Interviewer: The target is a winged helix-turn-helix transcriptional regulator from Cetobacterium.

Target sequence: MKIREKYTCPLELAYDILKGKWKMVILYQIHWRGKASLSELENDIVGINQKMLLQHLKELMKFGFVEKYNYEGYPLRVEYFLTENRGKKVVKVLEMMQDIGKEILDEIEK

Starting minibinder: MSEAERLLAQIGEAKDYDTMYRLMKQAVEVLKSEKAEKLLRKHNEFVKAVREDEEKNKSEEEKQEDFEMFKELVLDKLQNADEEKKANQ

Computed backbone of the complex, before any changes:
Amino acid sequence: MKIREKYTCPLELAYDILKGKWKMVILYQIHWRGKASLSELENDIVGINQKMLLQHLKELMKFGFVEKYNYEGYPLRVEYFLTENRGKKVVKVLEMMQDIGKEILDEIEK
Amino acid sequence: MSEAERLLAQIGEAKDYDTMYRLMKQAVEVLKSEKAEKLLRKHNEFVKAVREDEEKNKSEEEKQEDFEMFKELVLDKLQNADEEKKANQ
């Protein structure tokens, strides 16, 4: 992701980082599982391909939402988890967005 | 250390996509796993997509990061296949 030269407010930067088809879903799936491997995330998220998953995780780690843990031993075993500060903050935002979405869906299906 | 474990360690040390592909072929034969076979087929599609992104003037650091994360995915899938085989013994 490329950062803009100018922002009207910090909300625009947060949106630029989180926008798109899968970034929020990736964050929520990691939250739901507590920790997730790449295979688990690929299986959880319908329609995502391997390249997009890796690219999004790289961005989410760069901006401090996600960390990975390398398990000791052979071979490399890696799980992803939300960071204690910024990662936990974004979950609260996503939960409110999910609540809004649920309310609207319920109204549409009436 | 089993032959599968030795191959996974070699994949962990691999430094380019050609080496990865050669080792993945060996891992498919050792594991005899449909998951490993599917991963091998997806390898060419992934490498093609990465090379198309390199035409977007990526830095050498970005290319290395892409390779390391691809290696992580390969190891995750092959290790799961190996663990499933051991669990069924």

Designer: Every structure and outcome here is computed, and none is confirmed by experiment.

Interviewer: The first trial changes the binder with E72L. E72 lies against target L38, V78 and Y80, hydrogen-bonds to Y80 and pairs with target K68. What happens?

Designer: Predicted binding holds level, so the starting design remains the template. L72 touches only target V78, suggesting that the glutamate's polar bonds are dispensable.

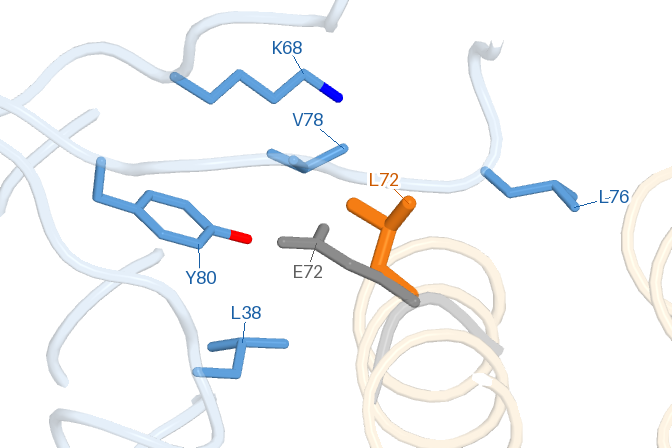
E72L is shown near target L38, K68, V78 and Y80, with the old side chain gray, the new orange and target residues blue. Here and below, any dashes link polar atoms that lie close in one sampled model; the text follows the consensus of the predictions, so the two can differ.

Interviewer: What about L8R/A49Q? L8 rests on target Y74, and A49 on target K51.

Designer: The ranking hardly moves, and neither is kept. R8 grazes target P75, while Q49 still meets K51, adding no new partner.

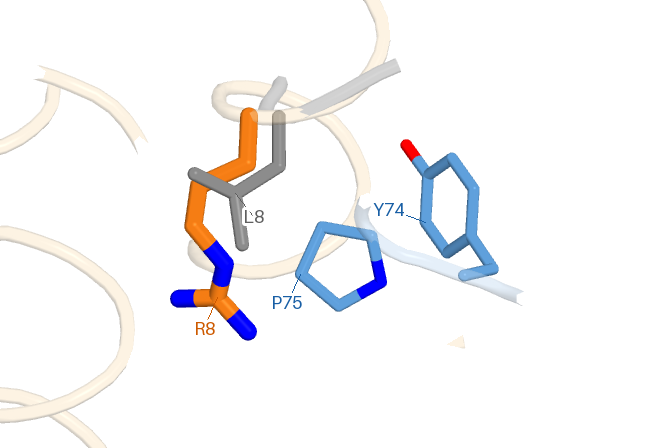
L8R appears beside target Y74 and P75.

Interviewer: Q79W enlarges a residue lying against target P75. How does it fare?

Designer: It ranks alongside the template and is dropped. Tryptophan also reaches target R77, but covering more of this loop apparently earns little.

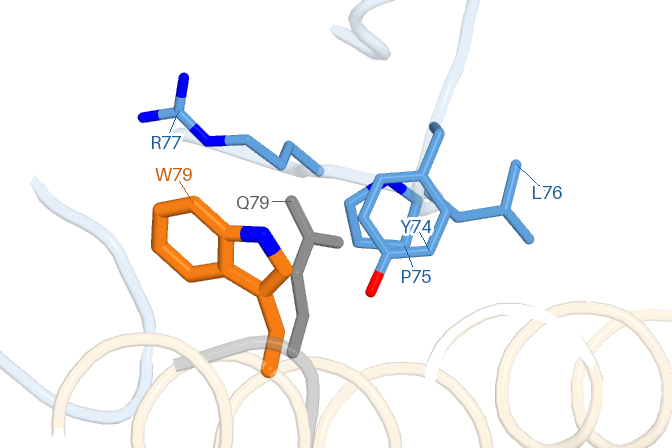
Q79W is drawn with target P75 and R77.

Interviewer: F70Y adds a hydroxyl to a ring in helix 4 that brushes target L54.

Designer: That is expected to enhance affinity greatly, and it becomes the template. Y70 only skims target Q50 and L54, while binder D76 gains a hydrogen bond to target S37. The hydroxyl might help seat the helix, but these contacts don't explain so large an effect.

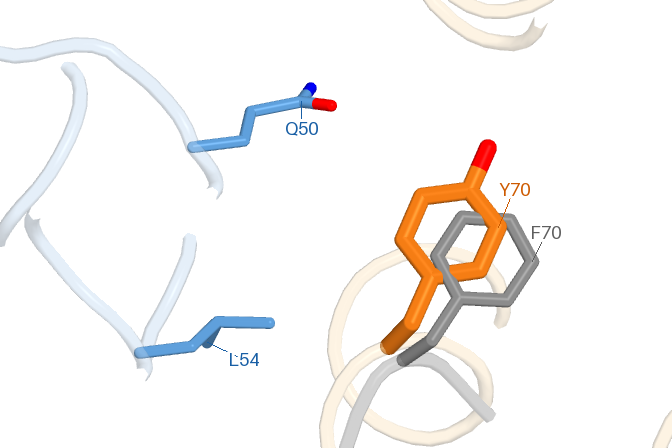
F70Y sits near target Q50 and L54.

Interviewer: And E72V/K77H? E72 has its original partners, while K77 touches target S39 and forms a salt bridge with target E42.

Designer: Computed binding goes up, and both enter the template. V72 contacts target L38 and V78, a natural setting for a small hydrophobic residue. H77 stays against S39 and hydrogen-bonds to E42. Either change could be responsible.

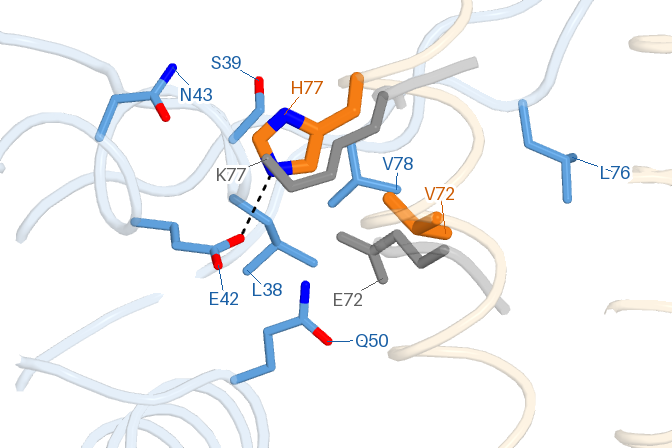
E72V/K77H is shown with target L38, S39, E42 and V78.

Interviewer: In L8I/N80D, the leucine grazes target Y74 and P75, and the asparagine hydrogen-bonds to target S39.

Designer: The prediction is essentially unchanged, so the template stays. I8 brushes P75 and D80 keeps the bond, which either an amide or a carboxylate can accept.

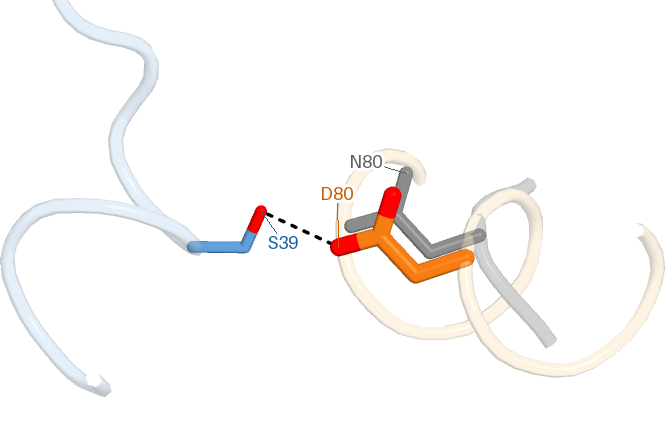
N80D lies beside target S39.

Interviewer: What does Y70F/Q79V do? Y70 lightly touches target Q50 and L54, and Q79 leans on target P75.

Designer: It ranks far lower and is discarded. Both replacements keep those contacts, though binder D53 stops packing against target K51. The earlier tyrosine result points to the missing hydroxyl, but valine may contribute.

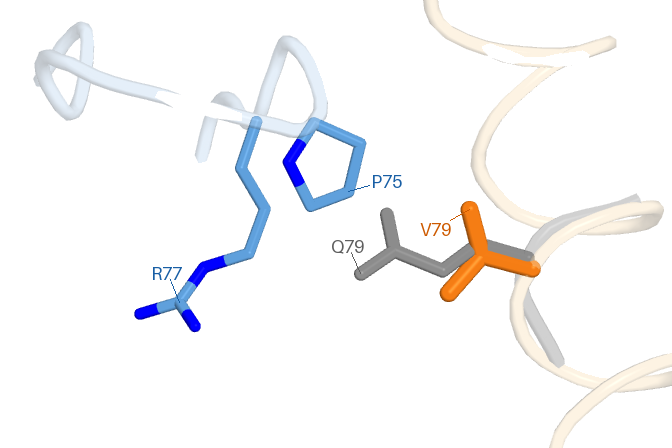
Q79V appears with target P75 and R77.

Interviewer: Take A9M. The alanine touches target Y74 and hydrogen-bonds to it through the backbone.

Designer: Computed binding stays about the same, and alanine remains. M9 still meets Y74, while the backbone bond passes to binder E5. Helix 1 seems to have interchangeable ways of touching this loop.

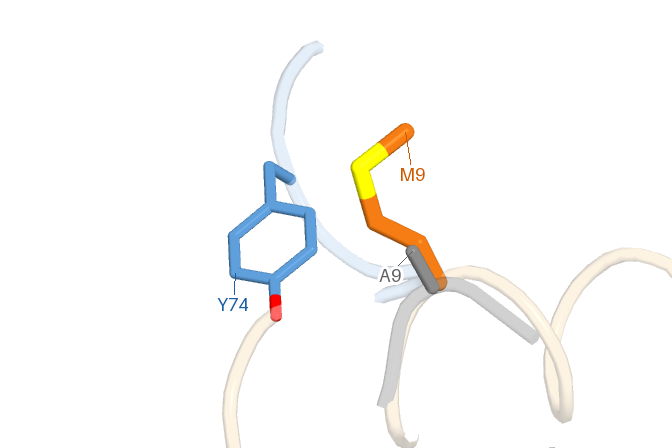
A9M is drawn against target Y74.

Interviewer: How about F46L/L73M/N80Q? F46 covers target Q50, K51 and L54, L73 meets target L38 and Q50, and N80 bonds to target S39.

Designer: The trio is expected to reduce affinity sharply and is rejected. L46 loses L54, M73 gains it, and Q80 keeps its bond. Flexible methionine may compensate poorly for a broad aromatic ring, though no change is isolated.

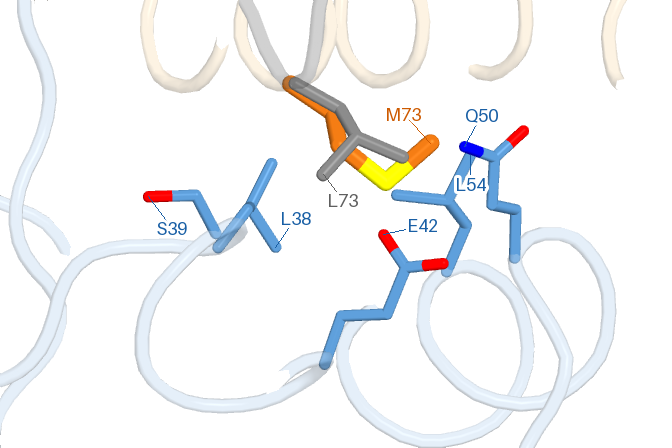
L73M is shown among target L38, Q50 and L54.

Interviewer: Consider N44V/D76S/N80D. N44 has no lasting target contact. D76 hydrogen-bonds to the backbone of target L38 and S39, and N80 bonds to S39.

Designer: This ranks higher and becomes the template. S76 bonds to target S37 and to S39's side chain and backbone, D80 keeps its bond, and V44 still lacks a steady partner. Binder Y70 and L73 now press on target L54, and M69 reaches target L57. Compact serine may let the helix settle closer, but the credit can't be divided.

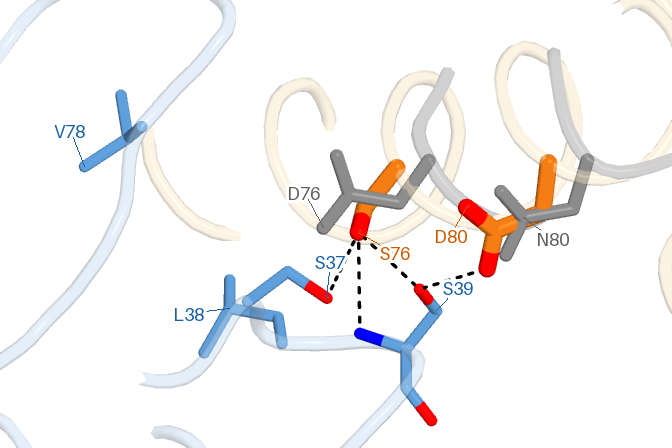
D76S/N80D appears beside target S37, L38 and S39.

Interviewer: S76G/Q79S/D80P alters that region. S76 and D80 make the bonds just described, and Q79 bonds to the backbone of target P75.

Designer: Computed binding goes down, so none is retained. G76 has only a backbone bond to target S39, S79 grazes P75, and P80 has no stable contact. Binder Y70 and L73 also lose their packing on target L54. Lost bonds could explain it, as could glycine and proline unsettling the helix.

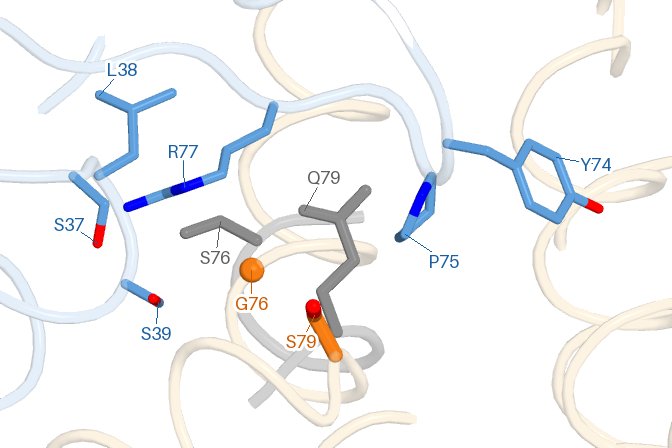
S76G/Q79S is drawn with target S37, S39 and P75.

Interviewer: And K42I/S76T? Binder K42 pairs with target E42 and lies against Q50, while S76 bonds to target S37 and S39.

Designer: The pair ranks much lower and is set aside. I42 loses the salt bridge and scarcely reaches Q50. T76 touches S39 without serine's hydrogen bonds, perhaps because its extra methyl hinders the fit. Either loss could matter.

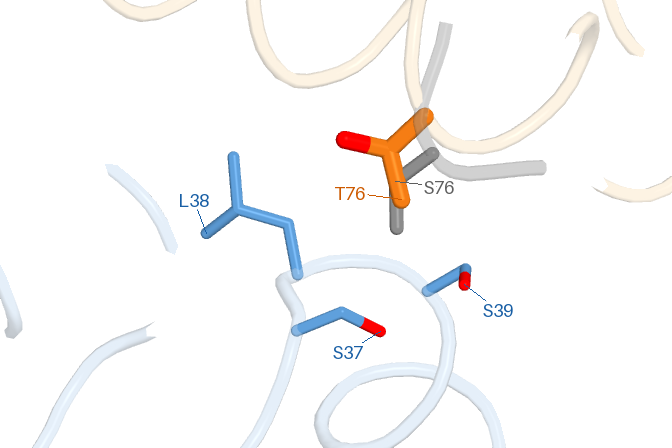
S76T sits near target S37, L38 and S39.

Interviewer: L39V shortens a binder residue that just reaches target Q50.

Designer: No real shift in affinity is predicted, and leucine stays. Valine grazes Q50 too, so this position seems peripheral.

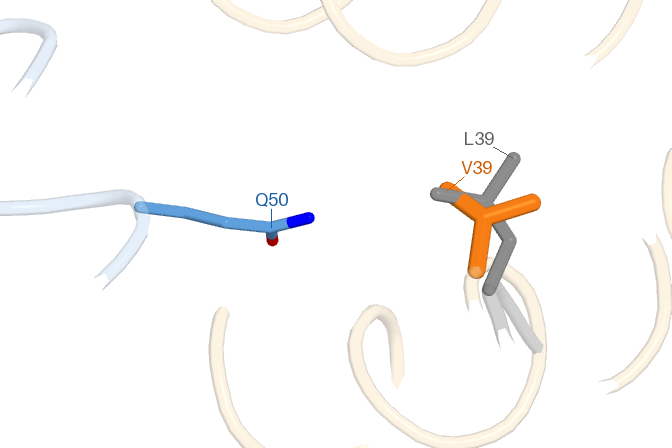
Binder L39V is shown beside target Q50.

Interviewer: What follows from M69V/L73H? M69 rests on target L54 and L57, and L73 on target L38, Q50 and L54.

Designer: It is expected to reduce affinity, so the template stands. The binder shifts position: H73 meets target L38, V78 and Y80, hydrogen-bonding to Y80, and V69 only skims target L54, K68 and Y80. A shorter residue and a more polar one probably cover the leucine patch less well.

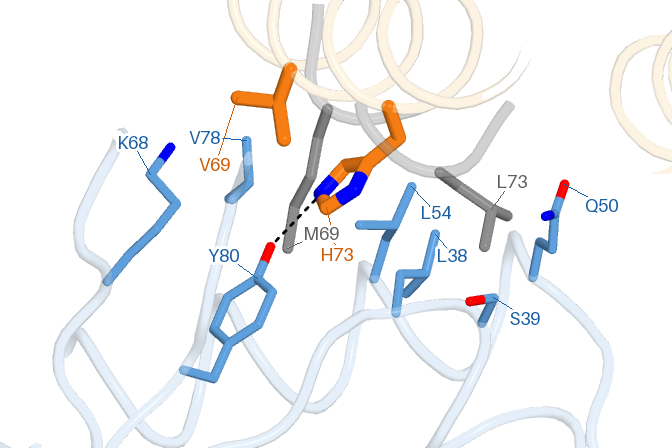
M69V/L73H appears among target L38, L54, V78 and Y80.

Interviewer: S76D/H77K restores two starting residues. S76 bonds to target S37 and S39, while H77 touches S39 and bonds to target E42.

Designer: The design ranks lower, and the template keeps serine and histidine. K77 gains a salt bridge to E42 and a hydrogen bond to target N43. D76 bonds to the backbone of target L38 and S39 but misses S37, and binder L73 loses target L54. Close seating may matter more here than a charge pair.

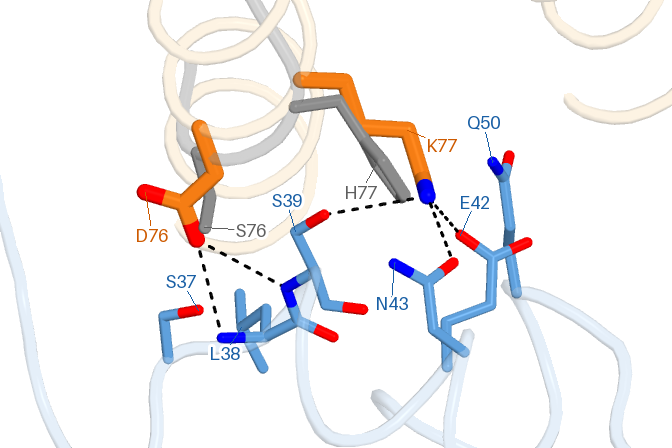
S76D/H77K is drawn with target S37, S39, E42 and N43.

Interviewer: What of L8A/D66Q/L73F? L8 brushes target P75, D66 pairs with target K58, and L73 contacts target L38, Q50 and L54.

Designer: Computed binding goes down steeply, and all are dropped. A8 meets target Y74 and P75, and F73 adds target E42, but Q66 has no steady partner. The lost salt bridge or crowding by the ring could be responsible.

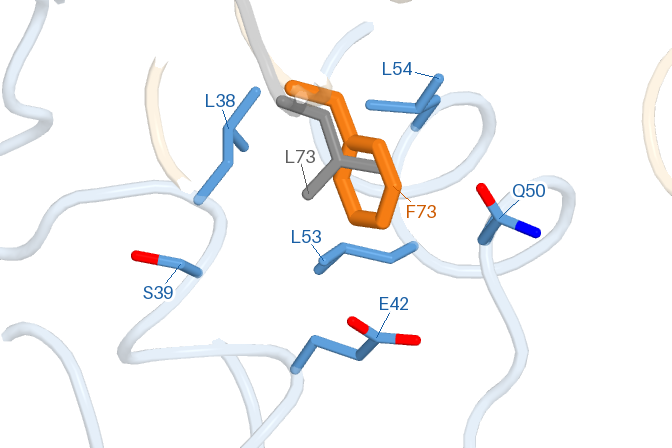
L73F is shown among target L38, E42, Q50 and L54.

Interviewer: D53E lengthens an acid that touches target K51 and forms a salt bridge with it.

Designer: The ranking is much the same, and aspartate stays. E53 preserves both interactions, presumably because flexible lysine accommodates either length.

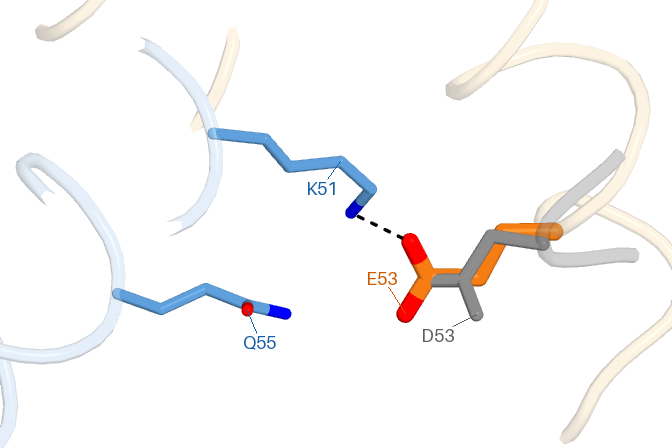
D53E appears near target K51 and Q55.

Interviewer: A49G removes a methyl that grazes target K51.

Designer: Predicted affinity barely moves, and the change isn't kept. Glycine still brushes K51, so the methyl seems to contribute little.

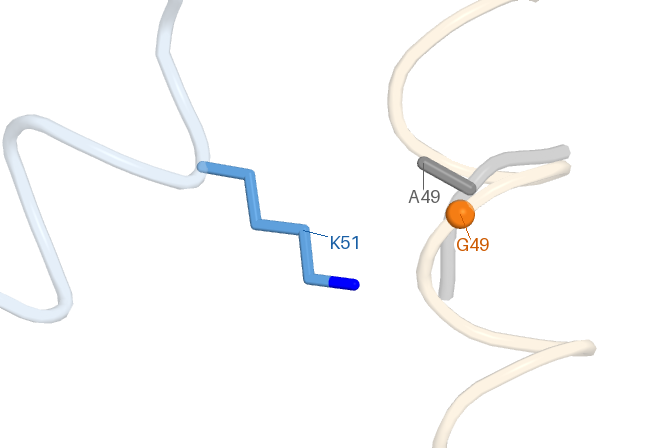
A49G sits beside target K51.

Interviewer: Which design is best overall?

Designer: The template carrying N44V/F70Y/E72V/D76S/K77H/D80 in place of N80, which ranks far higher than the start and has a confidently predicted interface.

Final sequence: MSEAERLLAQIGEAKDYDTMYRLMKQAVEVLKSEKAEKLLRKHVEFVKAVREDEEKNKSEEEKQEDFEMYKVLVLSHLQDADEEKKANQ

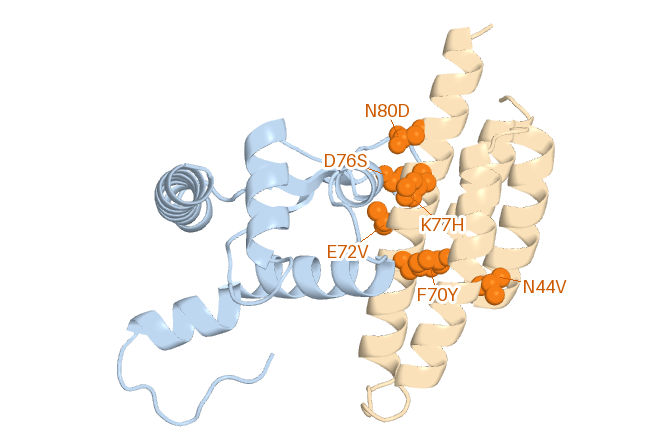
The final complex shows the target pale blue, the binder pale orange and the changed side chains as orange spheres.

Interviewer: What does this target want from a binder?

Designer: The predictions favor hydrophobic residues from helices 3 and 4 over target L38, L54, L57 and V78: binder F46, M69, V72 and L73. Tyrosine at binder position 70 has the clearest individual support. Around target S37 and S39, they favor a small hydroxyl at binder 76 and a hydrogen-bond acceptor at 80, with H77 reaching target E42. Complementary charges border this core: binder K42 faces target E42, an acid at 53 faces target K51, and E65 and D66 face target K58.

They disfavor combinations that remove those salt bridges, shrink F46 or M69, replace L73 or S76, or put glycine and proline into helix 4, although grouped changes leave individual blame uncertain. Changes at binder 8, 9, 39 and 49 offer little predicted benefit.